Minibinder design against EutA

The target is the ethanolamine utilization protein EutA from Eubacteriales, possibly a single domain of it.

Target sequence: MEYLLSAGIDIGTTTTHLVISRIGIAVERGWGTVPKAEIKEKTILYQSPIYFTPLADGQIDLPQVQTIIHLELEKAGTTPDRI

Starting binder sequence: SIVILFVNIDDEETQEELAKAIKEYIAKTYGISKDRVVVFLGPDAYKLELSKDYKVLAKYVNIALELANQ

Structure prediction before any mutation:
Amino acid sequence: MEYLLSAGIDIGTTTTHLVISRIGIAVERGWGTVPKAEIKEKTILYQSPIYFTPLADGQIDLPQVQTIIHLELEKAGTTPDRI
Amino acid sequence: SIVILFVNIDDEETQEELAKAIKEYIAKTYGISKDRVVVFLGPDAYKLELSKDYKVLAKYVNIALELANQ
Repeated sequence: MEYLLSAGIDIGTTTTHLVISRIGIAVERGWGTVPKAEIKEKTILYQSPIYFTPLADGQIDLPQVQTIIHLELEKAGTTPDRI
Repeated sequence: SIVILFVNIDDEETQEELAKAIKEYIAKTYGISKDRVVVFLGPDAYKLELSKDYKVLAKYVNIALELANQ
């Protein structure tokens, strides 16, 4: 079984959230040239807190959002679960 | 190895710039080339991480594998 990382990041007008998952796949290789993958399992490795999206004058505060994403990606990279 | 990034950003003006920055941070965090991070911009990409139904996720996984060409 092979493993992939996936990251889901939602930056909405209300909430900002990051999830990191490990996807376990089985890769089928026939005599054809293109492998096909079947998902066998998915495990959430890291889930950030759900933040209220930082706003400035009613609009998404991009510097603050980038700070949140930076911080949460650093935390995810130091968790015990890794690829 | 590849990393798949699903990004849903409710700011059309900045979504490409922010997604590019996130892609670069992910590549740095996991010590891989940014070309090994496959990005999908979509309305429900975030829900794919939380869903127990893998049909849609499997489609994106297979697209990402083909694009990465390994």

All structures and binding effects described here are computed, and none has been measured.

Step 1. Our calculations indicate that V3I with I26P is roughly neutral toward complex formation, relative to the starting binder. Val3, on the binder's first strand, packs against target Leu5, whereas the longer Ile3 only grazes it. In the binder's first helix, Pro26 keeps the contact that Ile26 makes with target Leu73. Proline usually strains a helix, but both positions stay nonpolar, which may be why the pair is tolerated. The starting binder remains the parent sequence, the best design so far and the basis for the next step.

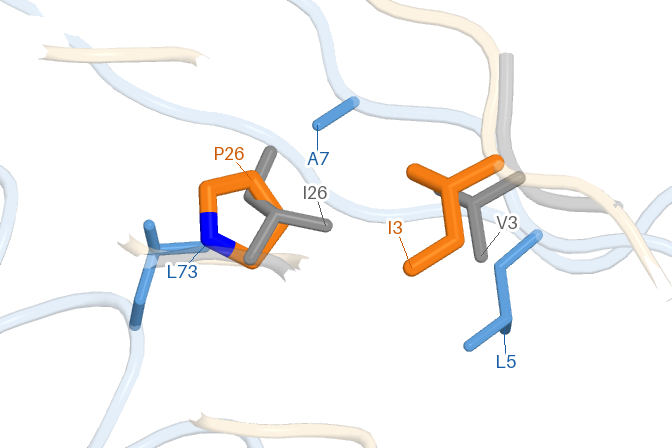
V3I and I26P near target Leu5, Ala7 and Leu73, with old side chains in gray, new ones in orange and target residues in blue. These views use one predicted model apiece and draw its polar contacts as dashes; the text follows the consensus of the predictions, so the two can differ.

Step 2. Carrying I4F and E49I, the modelled complex appears far less stable than that of the parent sequence. Phe4 preserves the strand's backbone hydrogen bonds to target Leu5 and Ala7 and its packing on Leu4 and Ser6. In the binder's second helix, Glu49 hydrogen-bonds to target Ser6, Ser21 and the Gly8 backbone. Ile49 cannot, and keeps only packing on Gly8 and a backbone bond to Lys42. Leaving those polar groups without a partner is a plausible cost, though the bulk of Phe4 may also contribute. Neither change is kept.

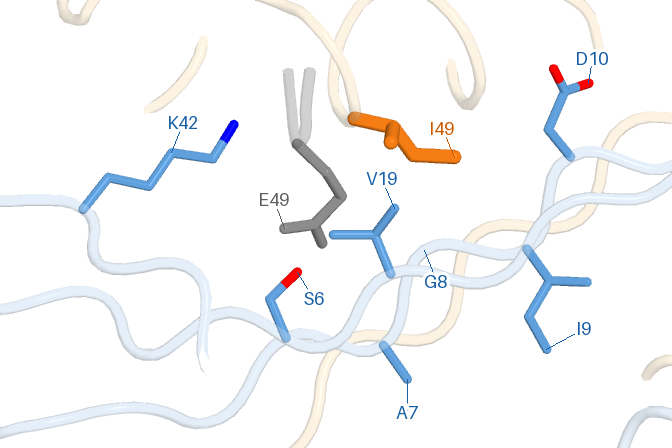
E49I beside target Ser6, Gly8, Val19 and Lys42.

Step 3. N62F is flagged for a predicted affinity gain. Asn62, in the binder's third helix, packs on target Ala37 and hydrogen-bonds to its backbone. Phe62 gives up that bond and lies against target Pro35, a good partner for an aromatic ring. Elsewhere, binder Leu18 gains target Leu62, while Glu49 loses its bond to the Gly8 backbone. The ring's packing may help, but with these other shifts it need not be the whole explanation. N62F enters the parent sequence.

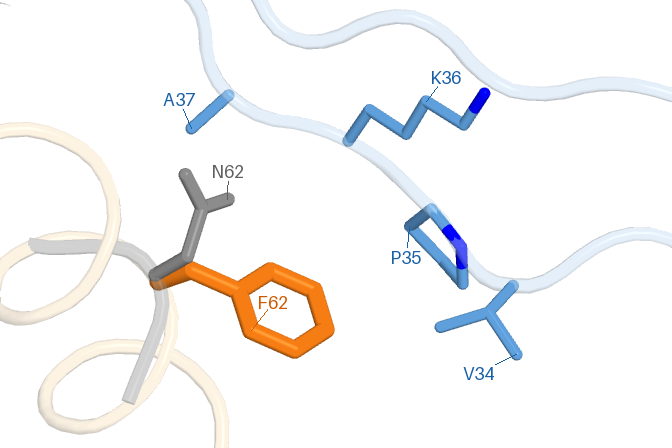
N62F beside target Val34, Pro35, Lys36 and Ala37.

Step 4. Following I2R and I4V, the complex shows improved predicted binding. At the start of the binder strand, Ile2 packs on target Leu4, while Arg2 instead makes a backbone hydrogen bond to target Leu5. Val4 keeps the backbone bonds to target Leu5 and Ala7 and packs on both Leu4 and Ser6, and binder Val61 now reaches Leu4 too. A compact, β-branched residue may let the paired strands settle together, but we cannot divide the credit between the changes. Both are carried forward.

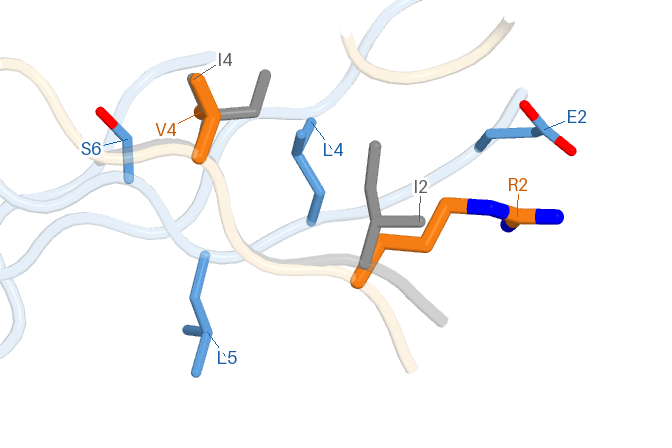
I2R and I4V near target Glu2, Leu4, Leu5 and Ser6.

Step 5. Set against the parent sequence, the V3D variant ranks far lower for predicted binding. Val3 packs on target Leu5, but Asp3 finds no lasting contact. Its neighbors suffer as well: Arg2 loses its backbone bond, and Val4 its packing on target Leu4 and Ser6. Aspartate is a poor strand former and carries a charge into a nonpolar spot, so it probably loosens this end of the pairing. Val3 stays.

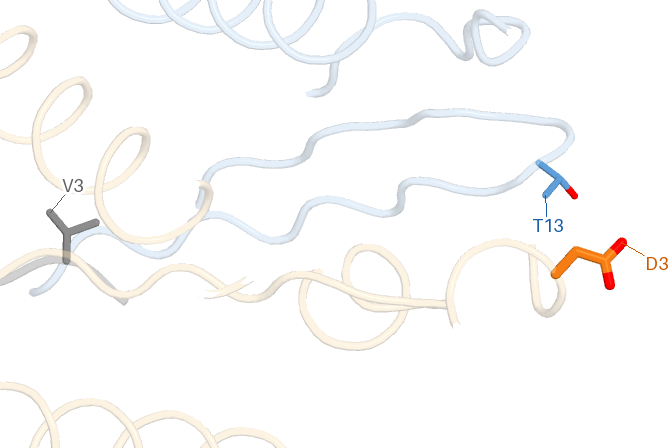
V3D, with the old binder laid onto the new pose and target Thr13 drawn.

Step 6. The predicted affinity with F6S and D10Q trails that of the parent sequence by a wide margin. Binder Phe6 makes backbone hydrogen bonds to target Ala7 and Ile9. Asp10, in the loop after the strand, continues the pairing to target Ile11 and packs on Gly12 and Thr13. The variant cannot be placed reliably, so there are no new contacts to read. Losing the ring could undermine the strand's support, or glutamine could disturb the loop. Both changes are dropped.

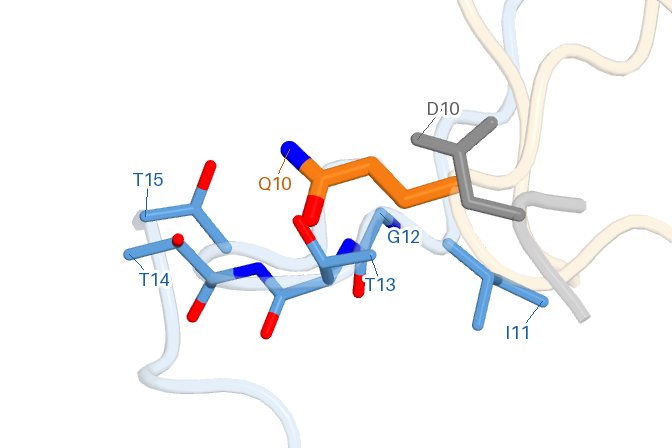
D10Q near target Ile11, Gly12 and Thr13, with the variant laid onto the earlier design's pose.

Step 7. Our calculations indicate that A58G strongly disfavors complex formation. Ala58, in the binder's third helix, rests its methyl group on target Ile39. Gly58 holds no steady contact, and the binder shifts on the target, separating its Leu18 from target Leu62, Tyr25 from His70 and Phe62 from Ala37. Glycine both removes a small packing surface and makes a helix more flexible, and either could explain such distant effects. Ala58 is retained.

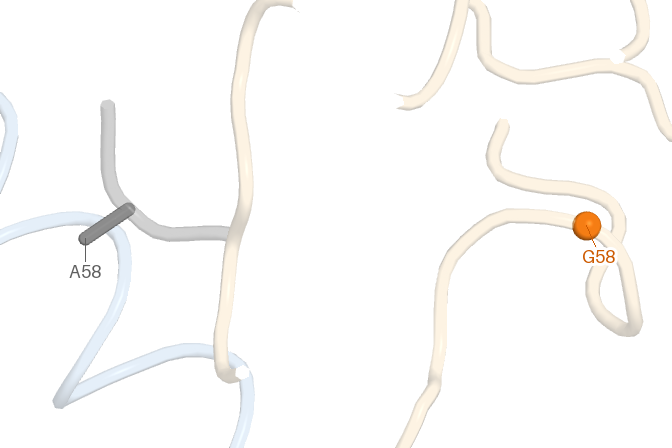
A58G, with the old binder laid onto the new pose and no target residue close enough to draw.

Step 8. With E49Y, the modelled complex appears about as stable as that of the parent sequence. Here binder Glu49 hydrogen-bonds to target Ser6 and forms a salt bridge with Lys42. Tyr49 loses the salt bridge but hydrogen-bonds to both Ser6 and Ser21, and packs along Ser6, Ala7, Gly8 and Lys42. Taken with the isoleucine of step 2, this suggests that hydrogen bonding matters more at this position than negative charge. The parent sequence keeps Glu49.

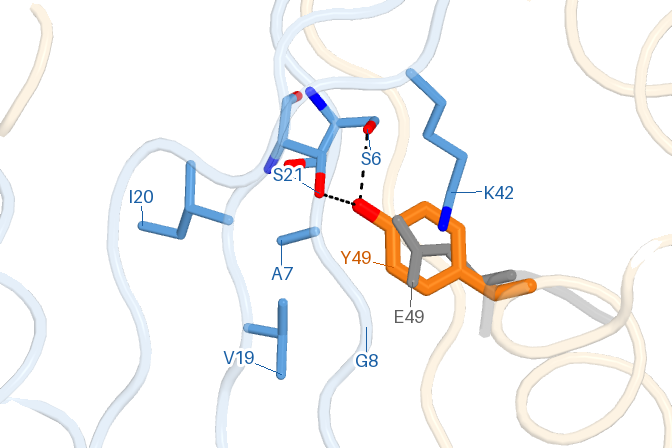
E49Y among target Ser6, Ala7, Gly8, Ser21 and Lys42.

Step 9. R2K is flagged as making little difference to predicted affinity. Lys2 makes the same backbone hydrogen bond to target Leu5 as Arg2. That contact runs through the main chain, so exchanging one long, positive side chain for another would be expected to matter little. Arg2 stays.

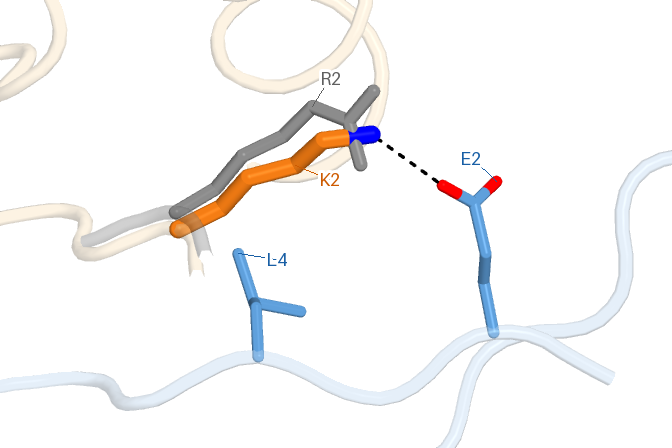
R2K near target Glu2 and Leu4.

Step 10. Following D11N and E13P, the complex shows impaired predicted binding. Both sit in the binder loop between the strand and the first helix. Asp11 only brushes target Ile60 and Asn11 packs on it, while neither Glu13 nor Pro13 holds a target contact. Binder Leu18, however, loses target Leu62. The local contacts do not explain the decline, though proline or the loss of negative charge might alter how the loop leads into the helix. Neither change is kept.

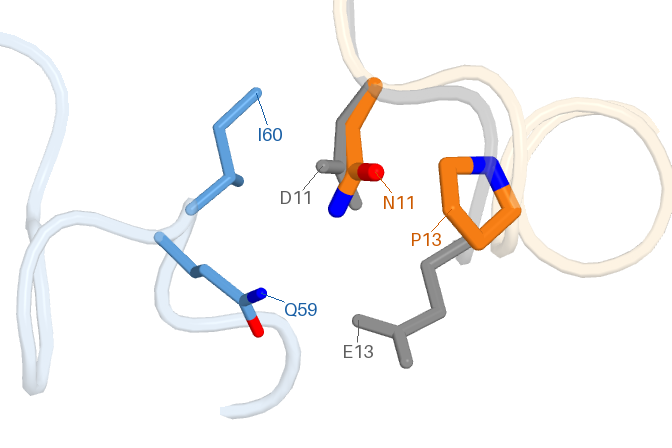
D11N and E13P near target Gln59 and Ile60.

Step 11. Compared with the parent sequence, the variant with V4Y and I26L ranks far lower for predicted binding. Binder Val4 lies within the strand pairing, against target Leu4 and Ser6, and Ile26 packs on target Leu73. No trustworthy placement emerges for the variant. Since position 26 accepted even proline, crowding by Tyr4 is the likelier cause. That would fit the phenylalanine of step 2, although neither aromatic residue is tested alone. The parent sequence stands.

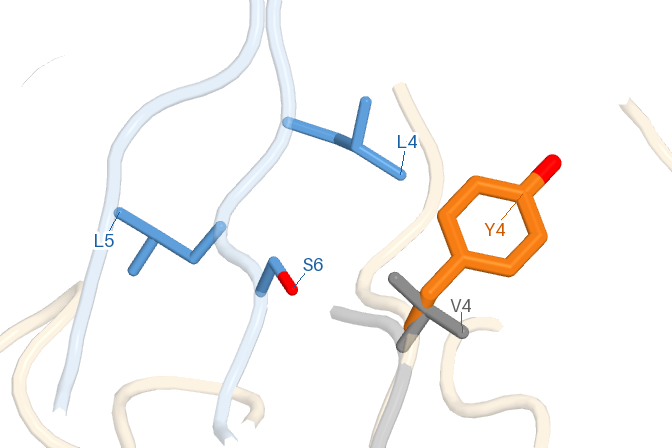
V4Y near target Leu4, Leu5 and Ser6, with the variant laid onto the earlier design's pose.

Step 12. The predicted affinity with E13T about equals that of the parent sequence. Neither Glu13 nor Thr13 engages the target steadily from the binder loop. The charge at this position therefore seems dispensable, and its loss is unlikely to account for step 10 by itself. The change is not carried forward.

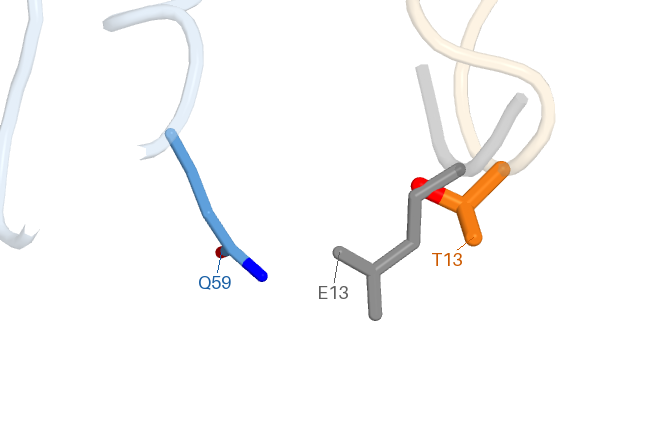
E13T near target Gln59.

Step 13. Our calculations indicate that Y30F is essentially neutral toward complex formation. Tyr30, in the binder's first helix, packs on target Leu5, and Phe30 does the same. The ring apparently supplies the contact, with little help from the hydroxyl. Tyr30 stays.

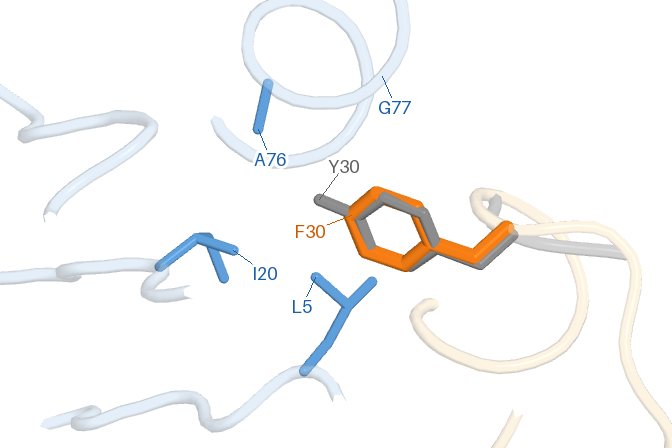
Y30F near target Leu5, Ile20, Ala76 and Gly77.

Step 14. Carrying D11V, the modelled complex appears far less stable than that of the parent sequence. Binder Asp11 makes only a glancing contact with target Ile60, and the valine variant has no dependable binding position. So slight a contact cannot explain the loss. Aspartate often shapes loops through local hydrogen bonds and backbone angles that suit valine poorly. Such a role would also fit the milder decline in step 10, where asparagine is the closer substitute. Asp11 is retained.

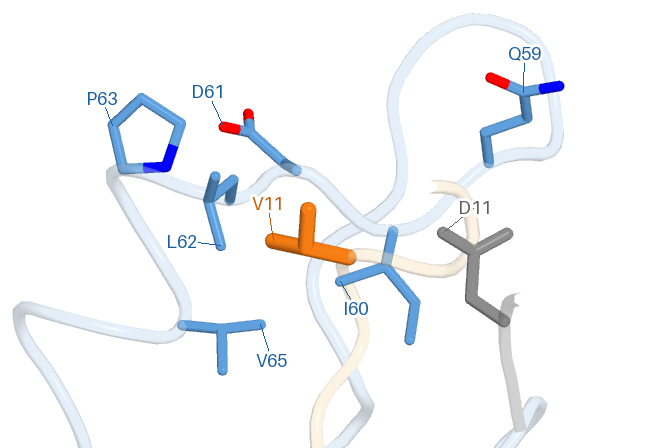
D11V near target Gln59, Ile60, Asp61 and Leu62, with the variant laid onto the earlier design's pose.

Step 15. R2W with L57I is flagged for a large predicted affinity loss. Trp2 keeps the backbone bond to target Leu5, and Ile57, in the binder's third helix, packs on target Ile39 and Lys42 just as Leu57 does. The losses lie elsewhere: binder Val4 leaves target Ser6, Val61 leaves Leu4 and Leu18 leaves Leu62. A bulky indole at the strand's end or a β-branched residue in the helix could disturb the fit, but the contacts do not tell us which. Both changes are dropped.

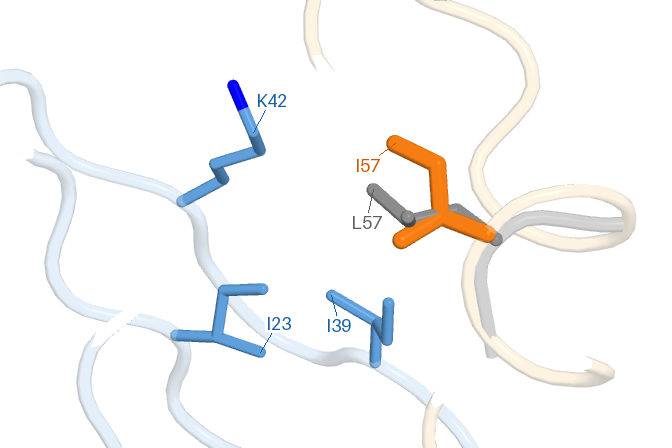
L57I beside target Ile23, Ile39 and Lys42.

Step 16. Following Y25E and L50I, the complex shows improved predicted binding. Tyr25, in the binder's first helix, packs on target His70 and Leu73. Glu25 gives up Leu73 but stays against His70 and hydrogen-bonds to it, a natural pairing of carboxylate and imidazole. At position 50, in the second helix, neither leucine nor isoleucine has a steady target contact. The new bond is the more visible explanation, but an indirect effect of Ile50 cannot be excluded. Both enter the parent sequence.

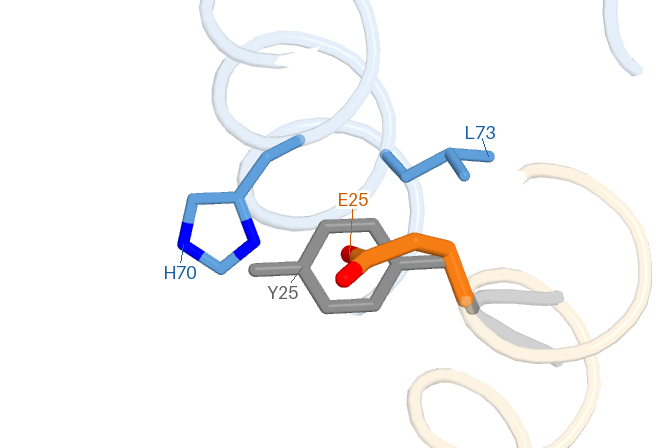
Y25E beside target His70 and Leu73.

Step 17. Set against the parent sequence, the F62S variant ranks about equally for predicted binding. Binder Phe62 now covers target Val27, Pro35 and Ala37, whereas Ser62 hydrogen-bonds to the Ala37 backbone, as Asn62 once did. Binder Leu65 picks up target Ile25 and Val27, perhaps compensating for the missing ring, while Glu66 loses its salt bridge to target Arg29. An aromatic residue thus seems to be only one way of serving this patch. Phe62 stays.

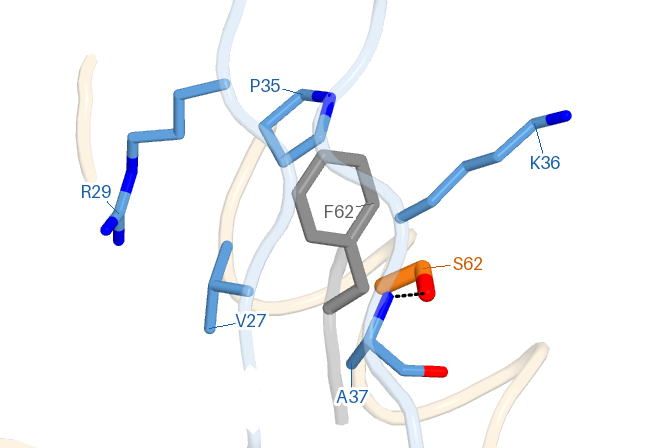
F62S near target Val27, Arg29, Pro35 and Ala37.

The best design is the one from step 16, carrying I2R, I4V, Y25E, L50I and N62F. Its predicted binding is far better than that of the starting binder, and its interface is modelled with confidence.

Final binder sequence: SRVVLFVNIDDEETQEELAKAIKEEIAKTYGISKDRVVVFLGPDAYKLEISKDYKVLAKYVFIALELANQ

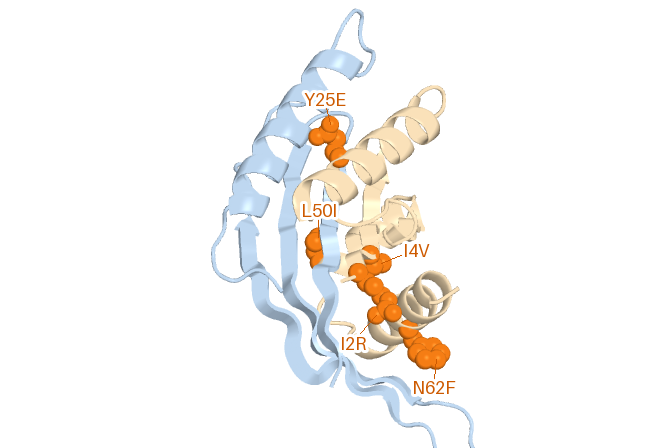
The whole final complex, with the target in pale blue, the binder in pale orange and the side chains that differ from the start as orange spheres.

For this target, the predictions favor a binder strand that pairs, through the backbone of positions 2, 4, 6, 8 and 10, with the target strand from Leu5 to Ile11. They favor a nonpolar residue at binder position 3 against target Leu5, a compact valine at 4, and arginine or lysine at 2. Phe6 and Asp10 are best kept, though they are only tested together, and so is Asp11 in the loop.

On the binder's helices, the predictions favor nonpolar packing from position 26 onto target Leu73, a ring at 30 on Leu5, and Leu57 and Ala58 against Ile39. Polar target residues appear to want hydrogen-bonding partners: glutamate or tyrosine at binder position 49 for Ser6, and probably glutamate at 25 for His70. Position 62 accepts phenylalanine or serine, and position 13 glutamate or threonine. The clearest things to avoid are aspartate at 3, valine at 11 and glycine at 58. Aromatic residues at 2 or 4, proline at 13 and isoleucine at 49 or 57 are also suspect, but each appears only alongside another change.